# Mutating a minibinder against a Bacillales SCP2 domain-containing protein

The target was an SCP2 domain-containing protein from Bacillales.

Target sequence: MSEVWSRMTTAMNANPDPIQNENVRYEFQLKEGEAKQLVLKHGEASIEEAGSGEPNCTLKLSEKDLVKMIEGDLSASGAFMFGKLKVEGKMGYALKLESLLSEYTF

Starting binder: NMKKEKLSEDEVIDVLAELILQAVPAMRKLKRELLEILGEENKEAIEKIIERLFDKTVALIKETVDERYLN

This is the structural model for those sequences.
Amino acid sequence: MSEVWSRMTTAMNANPDPIQNENVRYEFQLKEGEAKQLVLKHGEASIEEAGSGEPNCTLKLSEKDLVKMIEGDLSASGAFMFGKLKVEGKMGYALKLESLLSEYTF
Amino acid sequence: NMKKEKLSEDEVIDVLAELILQAVPAMRKLKRELLEILGEENKEAIEKIIERLFDKTVALIKETVDERYLN
Repeated sequence: MSEVWSRMTTAMNANPDPIQNENVRYEFQLKEGEAKQLVLKHGEASIEEAGSGEPNCTLKLSEKDLVKMIEGDLSASGAFMFGKLKVEGKMGYALKLESLLSEYTF
Repeated sequence: NMKKEKLSEDEVIDVLAELILQAVPAMRKLKRELLEILGEENKEAIEKIIERLFDKTVALIKETVDERYLN
């Protein structure tokens, strides 16, 4: 199990202001086979198993690229442009996620 | 747009996403054309040029949308 999930939730829950008004479910499907849902609700961030709820947006990418995204080394729009990221659902959710990630140091 | 329409933050993000998605095919085509002209030995340089151009294009789109739909 990747450490990226706890990295995200630890940072977001330590500083909930950027996610205070979020009500969204992101499903991440890693090319390595692991899939999880990041749930942002009522100023809390949690990780649930894939399939726990209907996602607003599904993000398909490698673990390495997800790590680059949370570290600020790869934008969601750039990852999509270069074929590193596939998005199911509205691309606007991926751009919103990119903005939220920029509020944190993971 | 002759009339400025005030949009919510979420609606602005959707507009940004649509505009960025419209730019992607053009950037991908330009990358392919540059590879054809300059050869595969220049692939890394071409990808870096396209990445920087795309980043500038995204920044311009964001600035334009912010000026037209946000305060």

Nothing here comes from a binding experiment; structures and outcomes alike are predictions.

## Binder positions 28 and 54 and the target's M81 patch

The first candidate combined the binder mutations I13V, R28E and F54V. On binder helix 1, I13 had rested against target G92 and K96, while R28 had hydrogen-bonded to the backbone of target F80 and M81 and leaned on M81. On helix 2, F54 had covered target S77, G78 and M81. Predicted binding was far weaker than for the starting design, which remained the running best. No reliable complex emerged. Glutamate lacks arginine's hydrogen-bond donors and both valines remove bulk, so any of the three could have contributed.

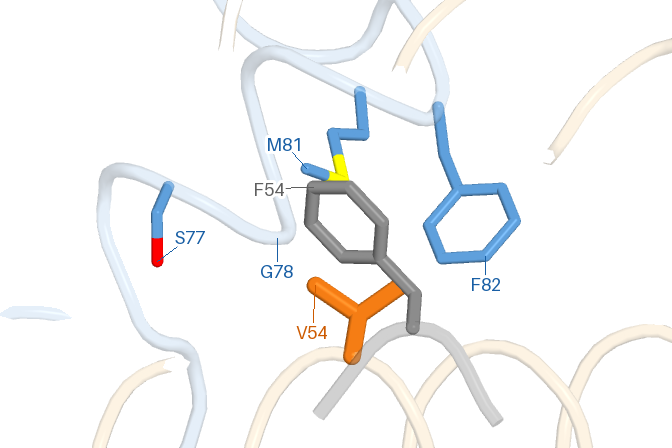
F54V beside target S77, G78, M81 and F82, with the old side chain in gray, the new one in orange and target residues in blue. The close-ups each come from a single predicted structure, whose polar contacts are dashed; some don't hold up in repeat predictions, and the text doesn't count them.

Next came D10E, R28V and E47Q. Binder D10 had formed a salt bridge with target K96, R28 had held the target backbone, and E47 had only grazed target F82. The predicted effect was strongly negative, and the binder could not be placed with confidence. R28V was the most drastic change chemically, though its effect could not be separated from the others.

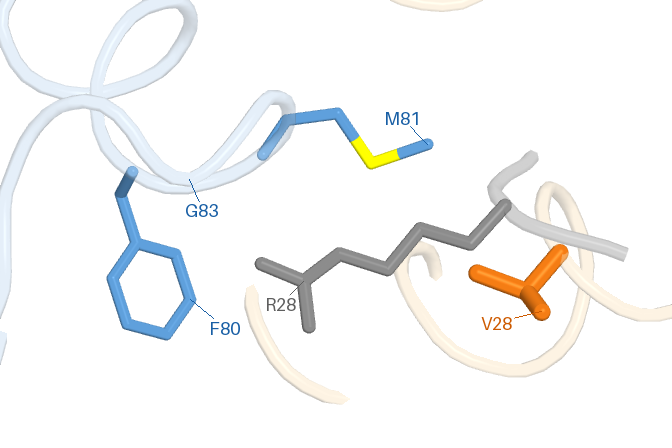
R28V near target F80, M81 and G83.

The third candidate carried A17L, R28F and F54L, changing an alanine that had touched target M91 and two residues that had met target M81. It was far inferior by the score and had no dependable pose. All three replacements were hydrophobic, which suggested that greasy side chains alone did not ensure a fit.

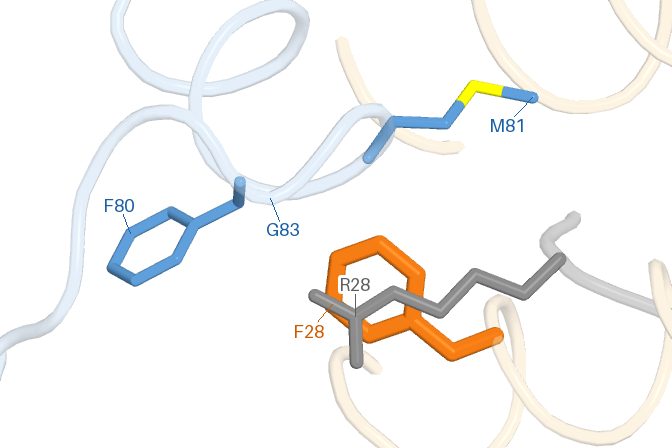
R28F, from the triple mutant, with target F80, M81 and G83.

R28K, made alone, kept the positive charge of the arginine that had bonded to the backbone of target F80 and M81. Predicted binding was weaker. The lysine still lay against target M81, but the hydrogen bonds were gone. Charge was apparently insufficient: arginine reaches farther, and its flat guanidinium group can donate to neighboring backbone carbonyls at once.

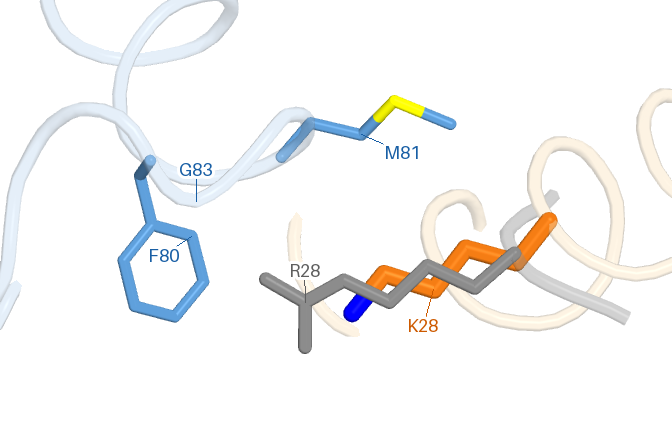
R28K alongside target F80, M81 and G83.

R28Y replaced the same backbone-binding arginine with an aromatic ring bearing a hydroxyl. This had a large negative predicted effect and left the binding mode uncertain. A lone hydroxyl on a rigid ring probably could not reproduce arginine's hydrogen-bond geometry.

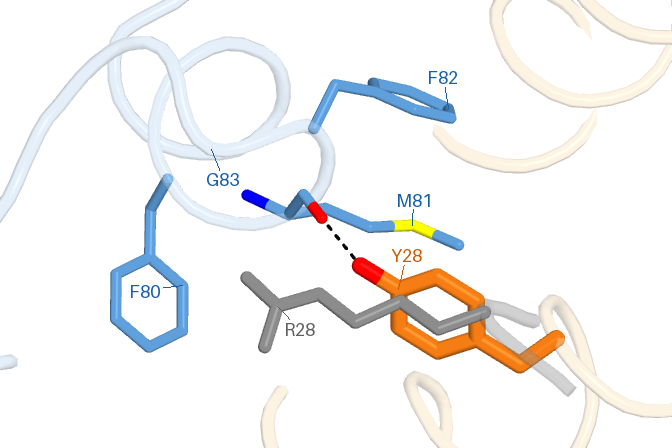
R28Y with target F80, M81, F82 and G83.

With R28I, a branched hydrocarbon took the place of the arginine that had reached target F80 and M81. By the score, it was far inferior to the running best, and no convincing pose was found. Isoleucine can pack well with methionine, but here it was probably too short, and its side chain cannot form hydrogen bonds.

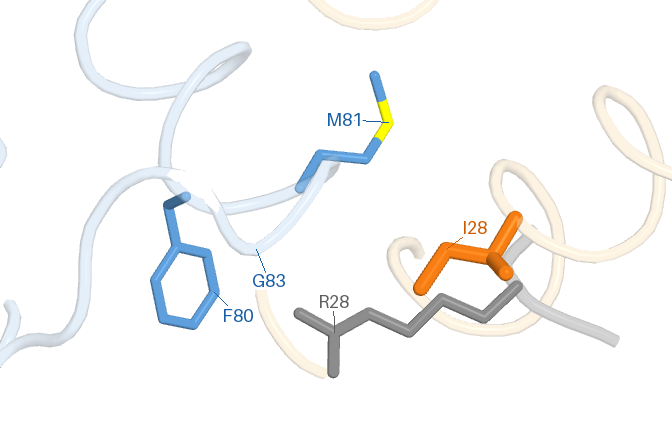
R28I next to target F80, M81 and G83.

F54N put a small polar amide where the binder's ring had covered target S77, G78 and M81. Predicted binding became much weaker, with no trustworthy placement. A glycine leaves a shallow opening on a helix surface, and the broad phenyl ring likely covered the one at target G78 in a way asparagine could not.

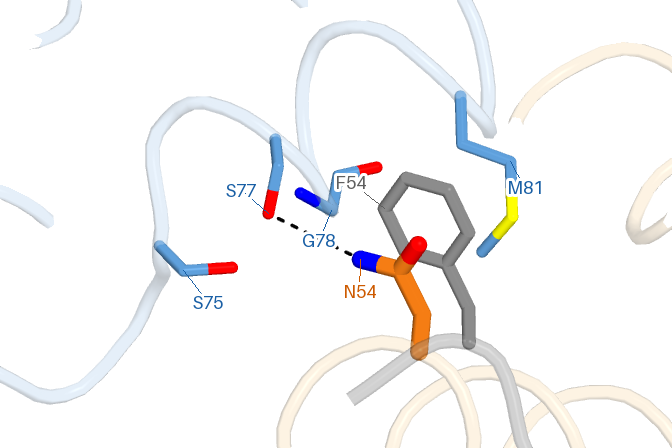
F54N with target S75, S77, G78 and M81.

## The middle of binder helix 1

A26P changed a binder alanine that had no consistent contact with the target. The predicted effect was about neutral, and the running best stayed as it was. The proline made no lasting contact either. Proline often disturbs helices, but no clear cost appeared at this position.

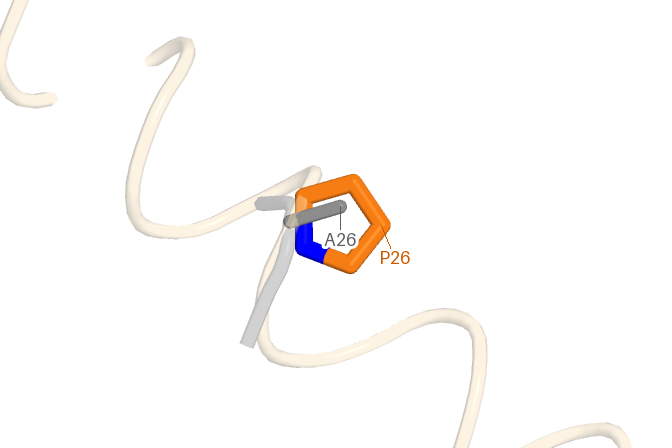
A26P, with no target residue close enough to be drawn.

M27A shortened the neighboring methionine, which had packed against target M81. This candidate was inferior by the score. The alanine only brushed target M81 and F82, and contacts shifted elsewhere. Binder I20 picked up target F80, binder E47 formed a salt bridge with target K84, and binder K48 hydrogen-bonded to the backbone of target D73. Meanwhile, binder L21, R28 and E51 lost their packing against target M91, M81 and F82, respectively. The new contacts apparently did not repay the lost packing.

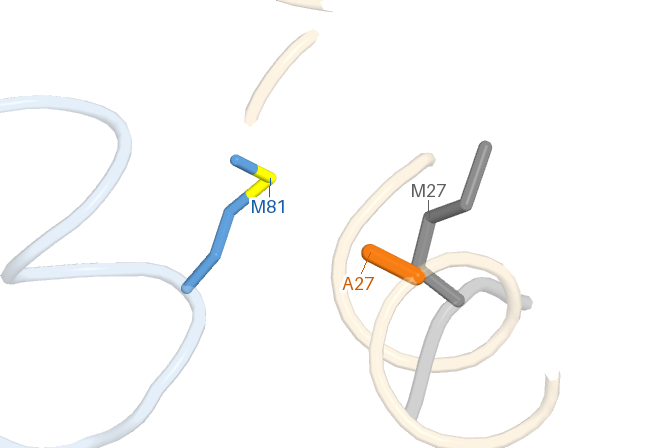
M27A beside target M81.

R28F was then made alone, removing the arginine that had bonded to the backbone of target F80 and M81. The predicted effect was strongly negative, with no reliable pose. This mutation thus needed neither of its earlier companions to do harm, probably because a phenyl ring cannot replace those hydrogen bonds.

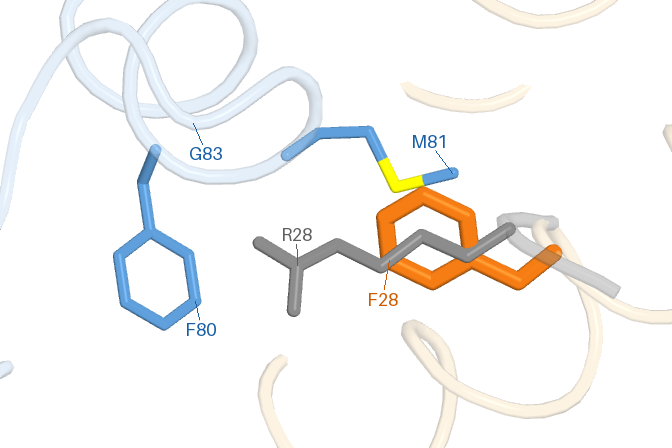
The single mutation R28F near target F80, M81 and G83.

Another candidate joined A17V, L21R and V24I. Binder A17 had touched target M91, L21 had spanned target F80 and M91, and V24 had met target F80 and M81. Predicted binding was far weaker, and the complex was poorly defined. Placing a charge against hydrophobic residues was a plausible cause, although crowding by the other two mutations could not be excluded.

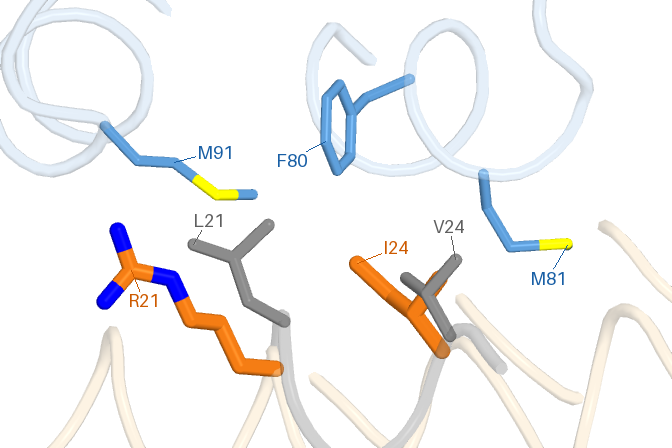
V24I and L21R with target F80, M81 and M91.

I20L, L21I and F54M each exchanged one hydrophobic residue for another. Binder I20 had contacted target L95, L21 had lain on target F80 and M91, and F54 on target S77, G78 and M81. The combination proved far inferior by the score and gave no credible binding mode. Side-chain shape seemed to matter at one or more of these positions.

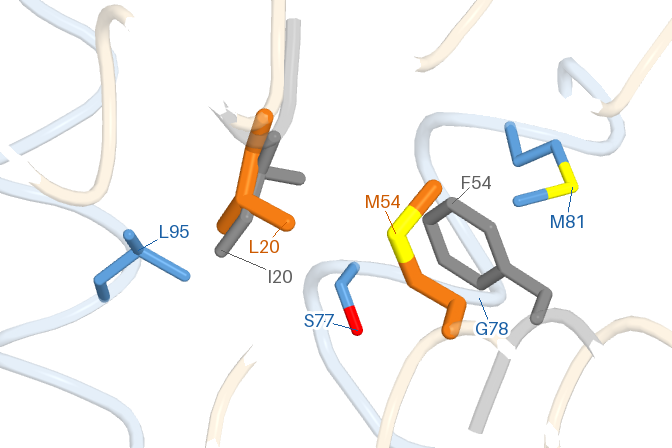
F54M and I20L near target S77, G78, M81 and L95.

## Around target M81 and F82

E51K reversed the charge of a glutamate on binder helix 2 that had rested against target F82. Predicted binding was much stronger, and this candidate became the running best. The lysine kept that contact, and binder I20 gained one with target S77. No new salt bridge appeared, so the contacts did not fully explain the size of the gain. Lysine's longer hydrocarbon stem, or its positive charge, may have suited the aromatic ring better.

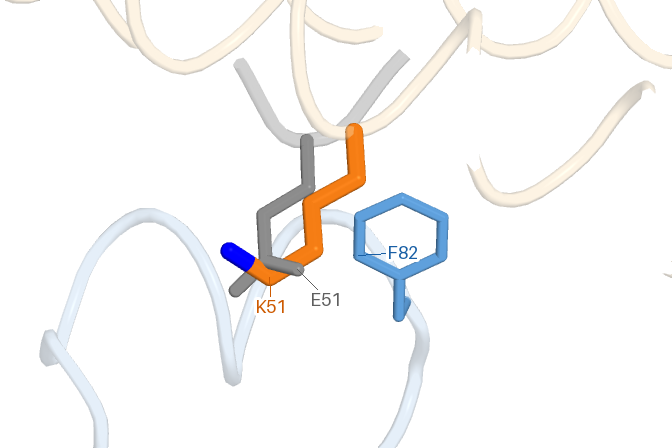
E51K beside target F82.

With E51K carried forward, M27A again trimmed the methionine that had leaned on target M81. This time the predicted effect was strongly negative, and no dependable pose remained. Losses in both backgrounds suggested that the methionine's long, flexible side chain helped seat the binder.

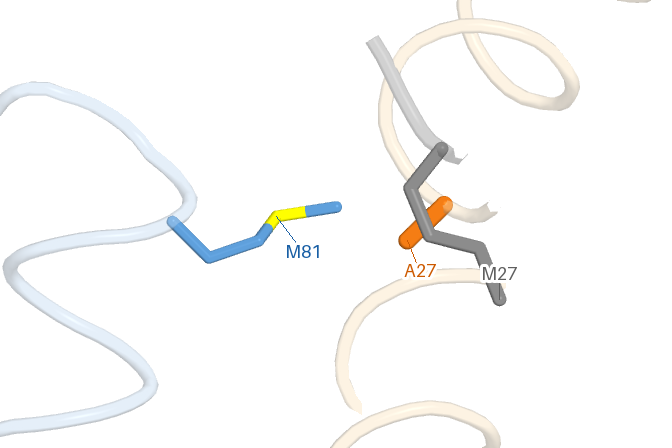
M27A in the E51K background, with target M81.

The next candidate added R28V, F54R and V58A to the running best. R28 had bonded to the target backbone, F54 had covered target S77, G78 and M81, and V58 had lightly touched target S77. It was far inferior by the score, and its placement was uncertain. Losing hydrogen bonds while putting a charge in an aromatic packing site offered a likely explanation, though no mutation was isolated.

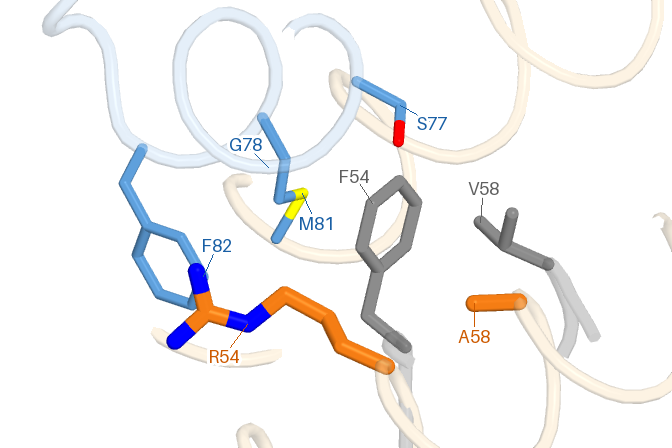
F54R and V58A laid onto the earlier design's pose, with target S77, G78, M81 and F82.

## Along binder helix 1, between target K96 and F82

D10Y, I13Q and F54Q came together. Binder D10 had paired with target K96, I13 had sat against target G92 and K96, and F54 had lain over the patch around target G78. Predicted binding was much weaker than for the running best, with no well-defined complex. Removing an acidic partner and making two hydrophobic contacts polar could each have played a part.

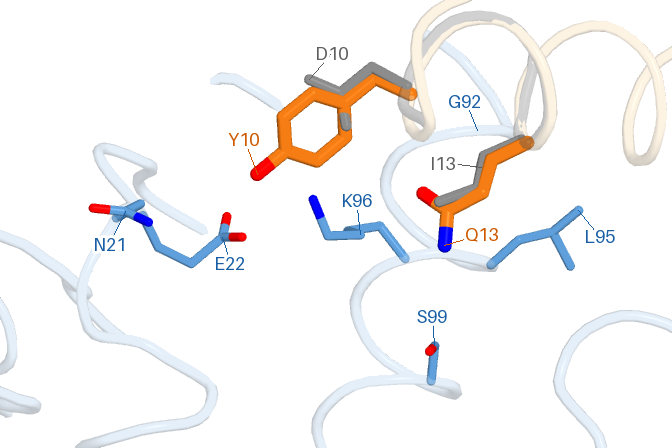
I13Q and D10Y laid onto the earlier design's pose, with target N21, E22, G92, L95, K96 and S99.

L16I, K31R and R32G altered more peripheral binder residues. L16 had skimmed target L95, K31 had just reached target F82, and R32 had lacked a regular partner. The predicted effect was positive, so all three joined E51K in the running best. R31 now packed against target F82, while I16 still only skimmed target L95 and G32 remained out of steady contact. Arginine's flat end can lie well against an aromatic ring, making K31R a plausible contributor, but the gain belonged to the set.

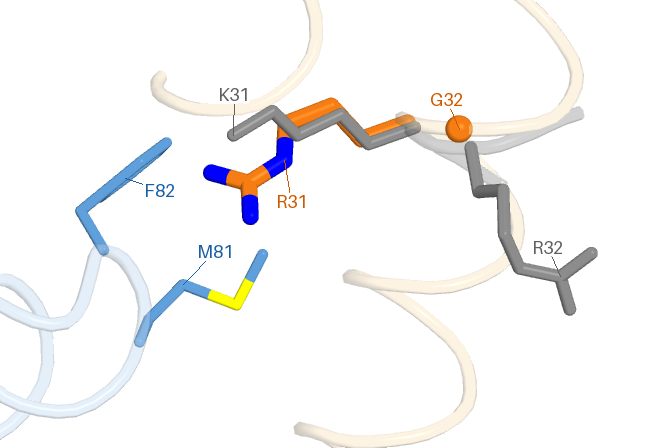
K31R and R32G near target M81 and F82.

D14S, A17V and I20L were made on that design. Binder D14 had formed a salt bridge with target K90, A17 had contacted target M91 and L95, and I20 had touched target S77. By the score, this candidate was far inferior and was not kept. S14 had no stable contact, V17 retained both partners, and L20 reached target L95 as well as S77. Binder K62 gained a salt bridge with target E98, but binder L21 lost target M91. The missing bridge to target K90 and the altered packing may have outweighed the additions.

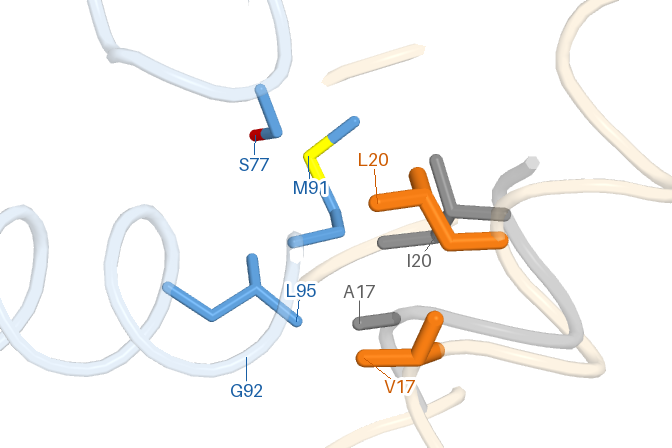
A17V and I20L with target S77, M91, G92 and L95.

## The interface as a whole

The best design overall carried L16I, K31R, R32G and E51K. Its predicted binding was far stronger than that of the starting design, and its interface was modelled with confidence.

Final binder: NMKKEKLSEDEVIDVIAELILQAVPAMRKLRGELLEILGEENKEAIEKIIKRLFDKTVALIKETVDERYLN

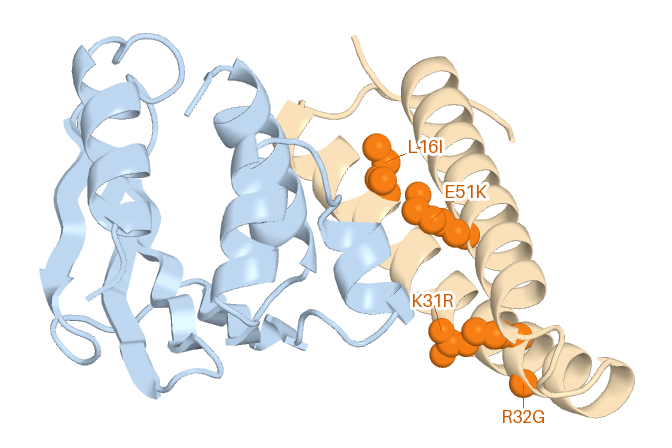
The final complex, with the target in pale blue, the binder in pale orange and side chains that differ from the start as orange spheres.

The predictions favored a binder that closely surrounded target F80, M81 and F82. The clearest preference was for arginine at binder position 28, hydrogen-bonding to the target backbone; even lysine fell short. Single mutations also supported phenylalanine at binder position 54, methionine at 27 and lysine over glutamate at 51. Binder I50 and R31 completed the packing around target F82, although R31 was favored only as part of a set.

Farther along, the favored design kept hydrophobic residues at binder positions 13, 17, 20, 21 and 24, and aspartates at 10 and 14 opposite target K96 and K90. These were mutated only in combinations, so their individual needs remained less certain.

The predictions argued against replacing binder R28, shrinking M27, making F54 polar, or reshaping several hydrophobic contacts at once. They favored keeping that core intact while offering long, positively charged side chains beside target F82.